The binder covers a surface of strands and loops on a cytoplasmic protein from Corynebacterium mastitidis, where aromatic side chains lie among lysines and arginines. All structures here are models, and the effects on binding are computed estimates that no experiment has tested.

Target: MGIDHHRLYAETTELSESLPGAEVYSFTPGWEAARVCGKWFMLTTVLKEERIVILKAAPEDAMALRQMYREITTGYHMNKRHWITVRAGGGMSAELLRELVTDSYRAVLGTIPRSRRPLGWERYLA

Starting antibody Fv: VH: QVQLVQSGAEVKKPGASVKVSCKASGYTFTDFSMHWVRQAPGQGLEWMGWIDPEFDETNYTQMFQGRVTMTRDTSISTAYMEVSRLRSDDTAVYYCARPDEEIDINTALAVWGKGTTVTVSS VL: QSALTQPPSASGSPGQSVTISCTGTSSDVEFGYDASWYQQHPGKAPKLMIYEVSKRPSGVPDRFSGSKSGNTASLTVSGLQAEDEADYYCSSLKSIGSYVFGGGTKLTVL

Computed backbone of the complex, before any changes:
């Protein structure tokens, strides 16, 4: 069963907030983002009455995901090689969404020197 | 060697239209947004809008909504910006610019054309 | 009136440091992730000096630095040189897909 747009927002923000050292915040009206050590791994807004979630992915994964899922397109106003946009729909399960959010966090976490990573980071980069 | 090569200077009368071109080279044209920024003589920079050349999607600042059209031809890696119903206060240098690979948000403009001077006089 | 306020001018002598400020003029808008700085010499296109508050593009010397505190971004030019005499513009998001420049600061090297 695919996730609806209300659950898309709730699942994404709750998971993002739970990740080590992560903070969800409003950075400009209508936009929320999640950051770890000052770097974004999730952004979300309502665009044309539809909830969107923007996540980081490795370029190969971003390309494959866009080919597999109608719900996944290039990152809205972000670097297209490294970001995807996720929408609600029949192919977007809650499990897939949680994997995508966690993978985005991992991608960003991997760019942070070990000495500056938040407590508990080891669970995600093993 | 990423380059943005703009068309030459234009002189127009009020009420006319102008279309400026920006030919991209050294990268995959559809991978990056293209932005247009203008600068009137002795004045600051003014962001006009942008186009996503992959999907032909545009966003214009409110001031230019209804007067500006941004287009592209992906077969020749060229972006275009057209301003209609020109007024004397549209006299400016018009730049195309794009972000760089390392910039997450497509609004910090790393690569710039040399500018196209448009003069609107009667 | 720009949503970002810069002083119209700044000056310093060779070897000194100068700081140029850029303040959001709306209480509803703060600098977030995105603050950028551009240098422009007369007759030339702008050049990106700082992006994402404090990052330098390749080829920009480390004597150019950026920071923010509250709703004010700052560009600091240390070891001031004659070629630093130029106009400097800050910029920021108004929203994703929407962008604004400050009014500019003319930096004079004395």
């Amino acid at each position: 069963m695919g996730i609806d747009h209300h659950r898309l927002y709730a699942e994404t923000t709750e998971l993002s907030e739970s990740l080590p050292g992560a903070e969800v915040y409003s950075f400009t009206p209508g936009w929320e983002a999640a950051r770890v050590c000052g770097k974004w791994f999730m952004l979300t807004t309502v665009l044309k009455e539809e909830r969107i979630v923007i996540l980081k992915a490795a370029p190969e994964d971003a390309m494959a995901l866009r080919q597999m899922y109608r719900e996944i397109t290039t990152g809205y106003h972000m670097n297209k090689r490294h970001w995807i946009t996720v929408r609600a729909g029949g192919g977007m399960s809650a499990e897939l969404l949680r994997e995508l959010v966690t993978d985005s966090y991992r991608a960003v976490l991997g760019t942070i020197p070990r000495s500056r990573r938040p407590l508990g980071w080891e669970r995600y980069l093993a | 060697q990423v380059q943005l090569v703009q068309s030459g200077a234009e002189v127009k009368k009020p009420g006319a239209s102008v279309k400026v071109s920006c030919k991209a080279s050294g990268y995959t044209f559809t991978d990056f947004s293209m932005h247009w920024v203008r600068q009137a003589p002795g004045q600051g920079l003014e962001w006009m809008g942008w186009i996503d050349p992959e999907f032909d999607e545009t966003n214009y600042t409110q001031m230019f909504q209804g007067r500006v059209t941004m287009t592209r031809d992906t077969s020749i890696s060229t972006a275009y910006m057209e301003v209609s119903r020109l007024r004397s206060d549209d006299t400016a240098v018009y730049y195309c610019a794009r972000p760089d690979e390392e910039i997450d948000i497509n609004t910090a403009l790393a690569v710039w054309g040399k500018g196209t001077t448009v003069t609107v006089s009667s | 009136q720009s949503a970002l306020t810069q002083p119209p001018s700044a000056s310093g002598s060779p070897g000194q440091s100068v700081t140029i400020s850029c303040t959001g003029t709306s209480s509803d808008v703060e600098f977030g992730y995105d603050a950028s700085w551009y240098q422009q010499h007369p007759g030339k296109a702008p050049k990106l000096m700082i992006y994402e508050v404090s990052k330098r593009p390749s080829g920009v010397p480390d004597r150019f630095s950026g920071s923010k505190s509250g709703n004010t971004a700052s560009l600091t030019v240390s070891g001031l040189q004659a070629e630093d005499e130029a106009d400097y513009y800050c910029s920021s998001l108004k929203s994703i897909g929407s962008y604004v420049f400050g009014g500019g600061t003319k930096l004079t090297v004395l």

Numbering is sequential along each chain. Binder residues are marked heavy-chain or light-chain, and unmarked residues are the target's. Each candidate is built on and compared with the reference, the best design so far.

Does a candidate with serine in place of heavy-chain Asp31, threonine in place of heavy-chain Asp104, and phenylalanine in place of both light-chain Tyr33 and light-chain Ser95 improve binding, or is it a liability? The original residues respectively graze Lys80 and Arg81, hydrogen-bond to Asn79 and Trp83, lie against Lys39 and Trp40, and hydrogen-bond to Trp31.

Prediction: It's a severe liability. No reliable bound arrangement emerges. Lost polar bonds may contribute, but no single edit can be blamed.

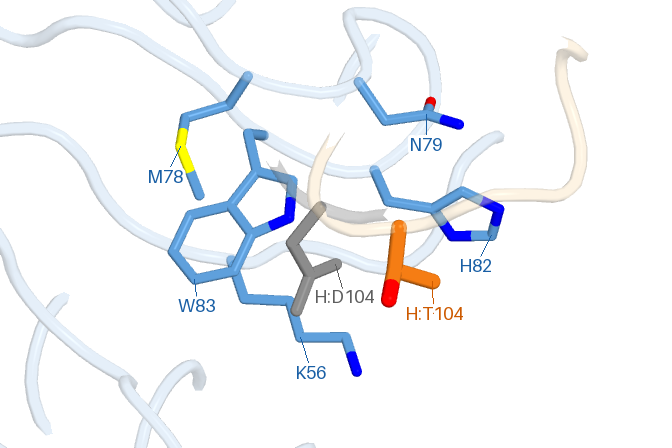
Threonine in place of heavy-chain Asp104 near Asn79 and Trp83, with the old side chain gray, the new orange and target residues blue. Dashes in these pictures mark polar contacts in a single prediction; a bond that most other predictions lack is treated as absent in the text.

What happens to binding with serine in place of heavy-chain Ile105 and glycine in place of heavy-chain Asn106? The isoleucine rests on Trp40 and Met78, while the asparagine contacts His77 and hydrogen-bonds to the Met78 backbone.

Prediction: It likely goes down. Serine only brushes Met78, and glycine makes no lasting contact. New contacts elsewhere apparently cannot replace this hold on the target loop.

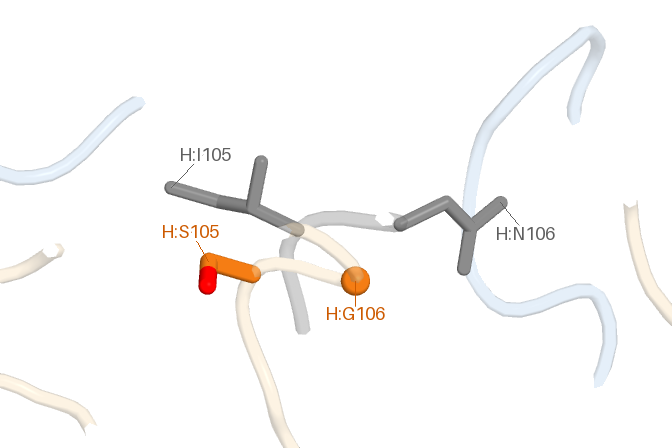
Serine in place of heavy-chain Ile105 and glycine in place of heavy-chain Asn106, overlaid, with no target residue near enough to draw.

Is binding damaged by glycine in place of heavy-chain Phe55 and isoleucine in place of light-chain Gly97? The phenylalanine skims Thr74 and Lys80, and the original glycine skims His77.

Prediction: It isn't; binding is about stable, and the reference stays. The new glycine loses touch, while isoleucine settles against His77. Gains and losses may cancel.

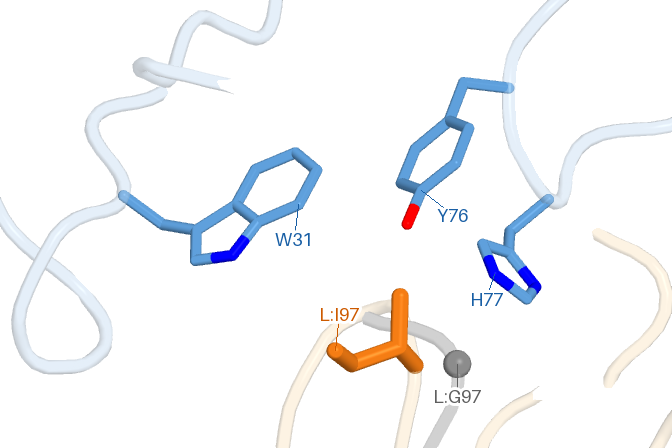
Isoleucine in place of light-chain Gly97, near Trp31, Tyr76 and His77.

Weaker or stronger: the binder with isoleucine in place of heavy-chain Phe55, serine in place of heavy-chain Ile105, aspartate in place of light-chain Glu30 and asparagine in place of light-chain Gly97? Heavy-chain Ile105 rests on Trp40 and Met78; the others only graze Thr74 and Lys80, Phe27, and His77, respectively.

Prediction: Stronger, and this becomes the reference. Isoleucine meets Tyr76, serine keeps the Trp40 contact, aspartate bonds to Tyr25 and forms a salt bridge with Arg35, and asparagine hydrogen-bonds to the His77 backbone. Turning glancing contacts into specific ones probably helps, though the edits share the credit.

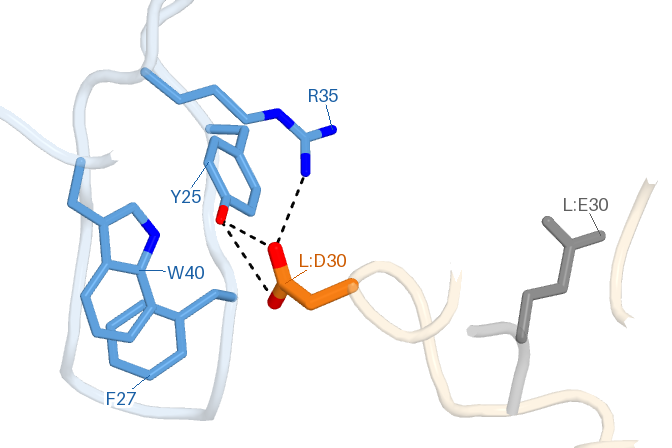
Aspartate in place of light-chain Glu30, overlaid near Tyr25, Phe27 and Arg35.

Do aspartate in place of heavy-chain Glu101, proline in place of heavy-chain Asp104, threonine in place of heavy-chain Ser105 and glycine in place of light-chain Asp30 improve binding, or are they a liability? In order, the old residues engage Arg81 and His82; Lys39, Lys56 and Trp83; Trp40; and Tyr25 and Arg35.

Prediction: They're a liability. The new aspartate keeps the Arg81 salt bridge and threonine meets Met78, but proline and glycine give up the bridges to Lys39, Lys56 and Arg35. That loss of charge pairing is a plausible cause.

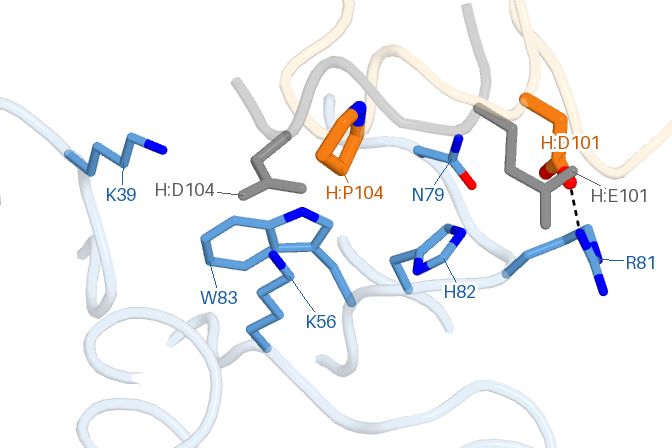
Proline in place of heavy-chain Asp104 and aspartate in place of heavy-chain Glu101, near Lys39, Lys56, Arg81 and His82.

What happens to binding with serine in place of both heavy-chain Asp31 and light-chain Ile96? The aspartate lies against Lys80 and Arg81, bonding backbone to backbone with Lys80. The isoleucine nestles among Phe27, Trp31 and His77.

Prediction: It likely goes down sharply, with no convincing model of the complex. Serine offers neither a negative charge for the basic pair nor nonpolar bulk for the rings, and either loss could matter.

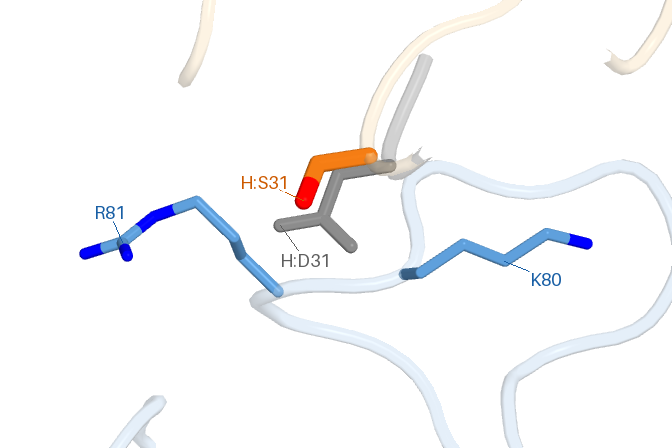
Serine in place of heavy-chain Asp31, overlaid beside Lys80 and Arg81.

Is binding damaged by isoleucine in place of heavy-chain Ser105 and asparagine in place of light-chain Glu52? The serine touches Trp40, and the glutamate forms a salt bridge with Lys39.

Prediction: It is; binding suffers. Isoleucine contacts Met78 instead, uncharged asparagine loses Lys39, and heavy-chain Asp31 slips off Lys80 and Arg81. The lost bridge and this shift may both contribute.

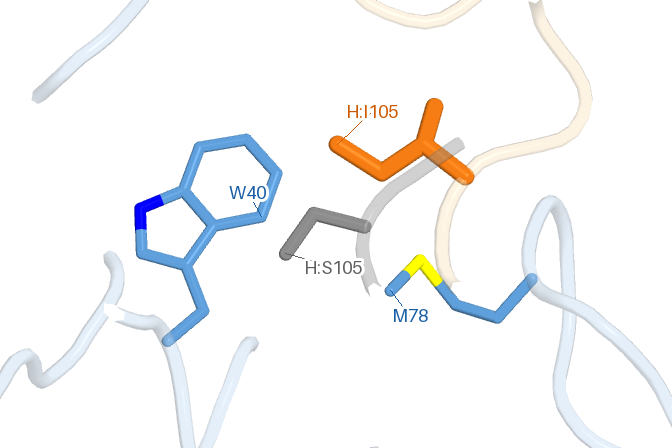
Isoleucine in place of heavy-chain Ser105, near Trp40 and Met78.

Weaker or stronger: the binder with phenylalanine in place of light-chain Asp34 and glycine in place of light-chain Ser95? The aspartate has no consistent partner, and the serine just brushes Thr28.

Prediction: Stronger, so both edits enter the reference. Phenylalanine lies against Trp40, while glycine only grazes Phe27. Covering the tryptophan with an aromatic ring is the likelier explanation, although neither edit is tried alone.

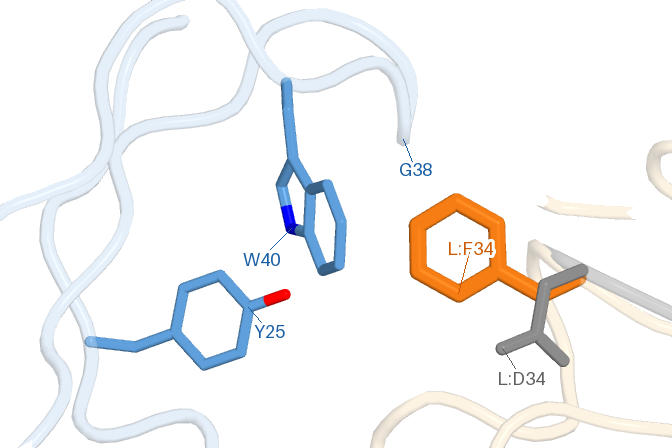
Phenylalanine in place of light-chain Asp34, near Tyr25, Gly38 and Trp40.

Do histidine in place of light-chain Asp30 and arginine in place of light-chain Lys55 improve binding, or are they a liability? The aspartate contacts Tyr25 and Phe27 and pairs with Arg35; the lysine sits near the like-charged Lys39.

Prediction: Neither; they're about neutral, and the reference stays. Histidine retains both ring contacts and bonds to the Phe27 backbone. Arginine still faces Lys39 but bonds to the Thr111 backbone. These hydrogen bonds may offset the lost Arg35 bridge.

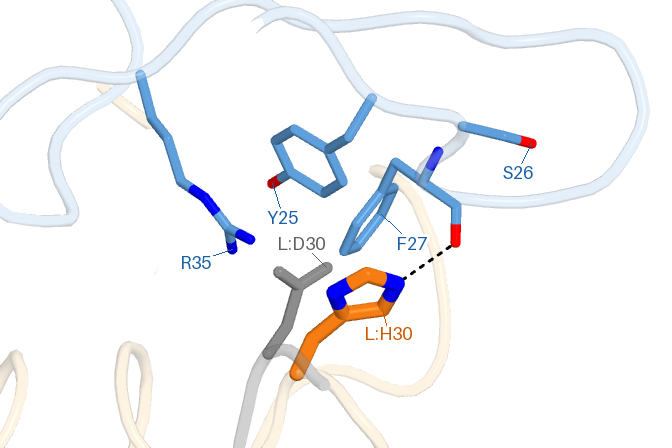
Histidine in place of light-chain Asp30, near Tyr25, Phe27 and Arg35.

What happens to binding with serine in place of heavy-chain Asn106, leucine in place of light-chain Asp30, tryptophan in place of light-chain Gly95 and lysine in place of light-chain Ile96? The old residues respectively bond to the His77 backbone, engage Tyr25, Phe27 and Arg35, skim Phe27, and rest among Phe27, Trp31 and Trp40.

Prediction: It likely goes down steeply, and the model cannot place the binder with confidence. Crowding by tryptophan, a charge among the rings and lost polar bonds are all possible causes.

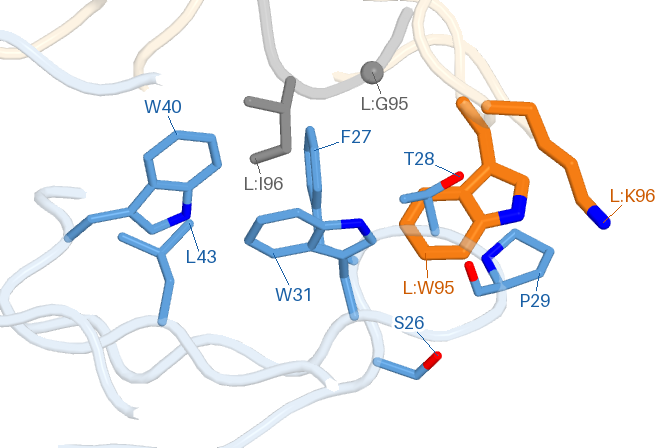
Tryptophan in place of light-chain Gly95 and lysine in place of light-chain Ile96, overlaid near Phe27, Trp31 and Trp40.

Is binding damaged by arginine in place of heavy-chain Asp31 and proline in place of heavy-chain Ser105? The aspartate sits against Lys80 and Arg81, and the serine now only grazes Trp40, Met78 and Trp83.

Prediction: It is; binding suffers. Arginine keeps the backbone bond to Lys80 but brings positive charge close to Arg81, probably causing repulsion. Proline fits more closely against the serine's neighbors, yet may distort its own loop.

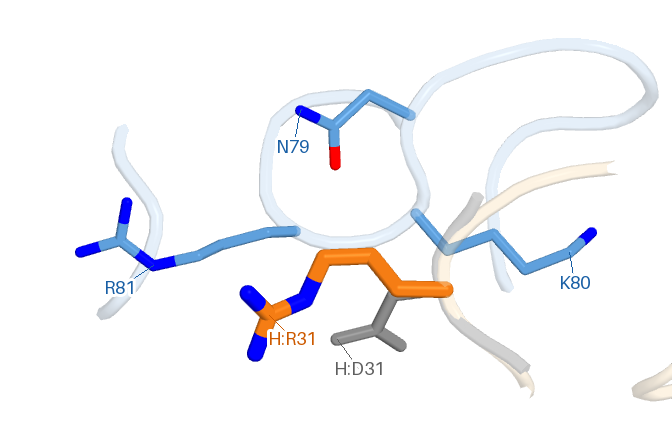
Arginine in place of heavy-chain Asp31, beside Asn79, Lys80 and Arg81.

Weaker or stronger: the binder with serine in place of heavy-chain Thr30, proline in place of heavy-chain Ser105, valine in place of light-chain Phe34 and serine in place of light-chain Asn97? In order, the originals brush Lys80; graze Trp40, Met78 and Trp83; cover Trp40; and bond to the His77 backbone.

Prediction: Weaker. The serines still reach Lys80 and His77, and proline meets Trp40 and Met78, but valine loses Trp40. It is probably too short, though the proline may also carry a cost.

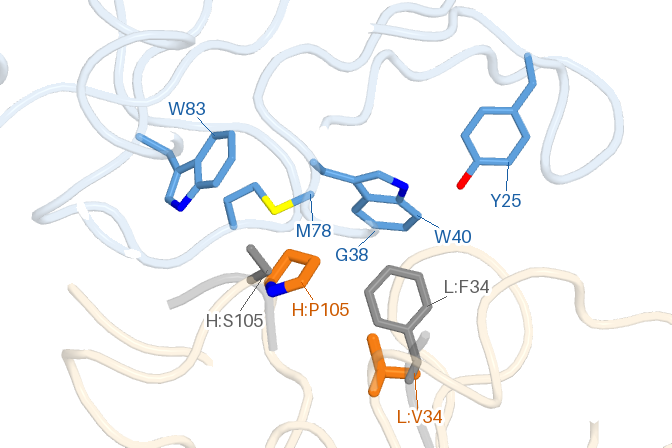
Proline in place of heavy-chain Ser105 and valine in place of light-chain Phe34, near Trp40, Met78 and Trp83.

Do isoleucine in place of heavy-chain Ser33 and glutamate in place of heavy-chain Asp52 improve binding, or are they a liability? The serine has no stable contact, while the aspartate hydrogen-bonds to His77 and pairs with Lys80.

Prediction: They improve binding and join the reference. Isoleucine presses against His77. The longer glutamate keeps the aspartate's interactions and also reaches the His77 backbone. Together they appear to enclose the histidine more fully.

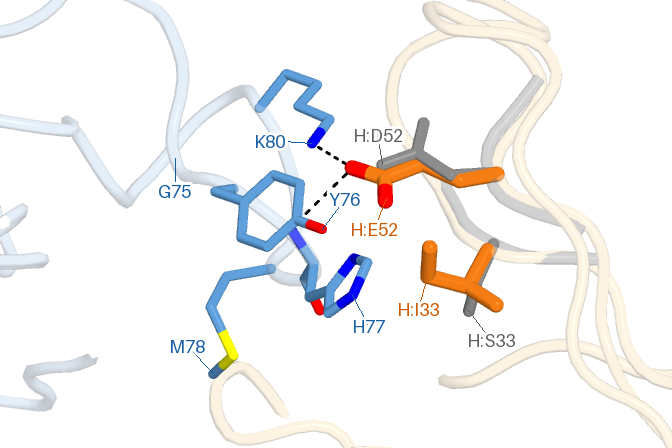
Glutamate in place of heavy-chain Asp52 and isoleucine in place of heavy-chain Ser33, near His77 and Lys80.

What happens to binding with proline in place of heavy-chain Asp104 and phenylalanine in place of light-chain Tyr99? The aspartate pairs with Lys56, and its backbone bonds to Asn79 and Trp83. The tyrosine makes no regular contact.

Prediction: It likely stays put, as does the reference. Phenylalanine also lacks a partner. Proline keeps backbone bonds to Asn79 and Trp83 and leans on Asn79 and His82, perhaps compensating for the lost salt bridge.

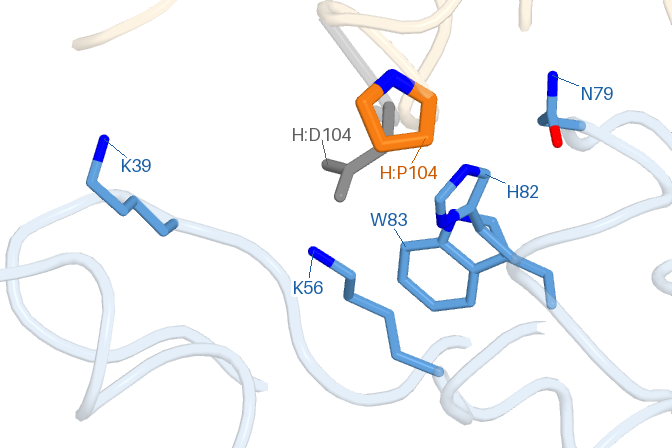
Proline in place of heavy-chain Asp104, near Lys56, Asn79, His82 and Trp83.

The best design overall is the one that gains heavy-chain Ile33 and heavy-chain Glu52. It also carries heavy-chain Ile55 and Ser105 and light-chain Asp30, Phe34, Gly95 and Asn97, and is predicted to bind far better than the start.

Its sequence: VH: QVQLVQSGAEVKKPGASVKVSCKASGYTFTDFIMHWVRQAPGQGLEWMGWIEPEIDETNYTQMFQGRVTMTRDTSISTAYMEVSRLRSDDTAVYYCARPDEEIDSNTALAVWGKGTTVTVSS VL: QSALTQPPSASGSPGQSVTISCTGTSSDVDFGYFASWYQQHPGKAPKLMIYEVSKRPSGVPDRFSGSKSGNTASLTVSGLQAEDEADYYCSSLKGINSYVFGGGTKLTVL

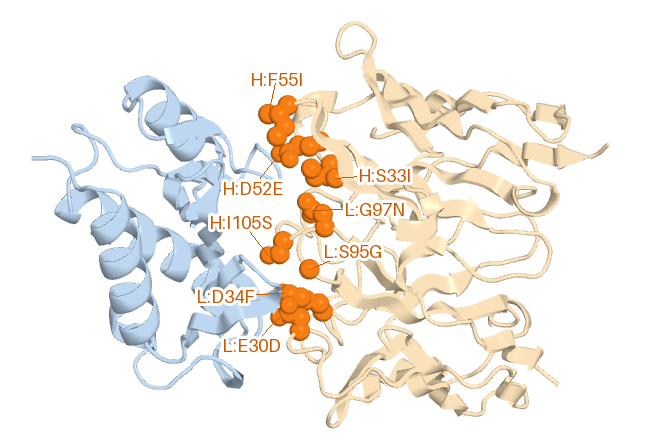
The whole final complex, with the target pale blue, the binder pale orange and side chains that differ from the start as orange spheres.

The predictions favor acidic side chains facing the target's basic ones: heavy-chain positions 31, 52 and 101 around Lys80 and Arg81, and light-chain position 52 at Lys39. The salt bridges from light-chain position 30 and heavy-chain position 104 seem replaceable when other contacts compensate.

They also favor nonpolar cover for the target's rings: light-chain Phe34 on Trp40, light-chain Ile96 among Phe27 and Trp31, heavy-chain Ile55 on Tyr76 and heavy-chain Ile33 on His77. The His77 backbone suits hydrogen bonds from heavy-chain Glu52, heavy-chain Asn106 and light-chain Asn97.

The predictions argue against serine or arginine at heavy-chain position 31, polar residues at light-chain position 96, bulk at light-chain position 95, and replacing heavy-chain Ser105 or Asn106. Because every candidate combines edits, each of these position-level lessons remains an inference.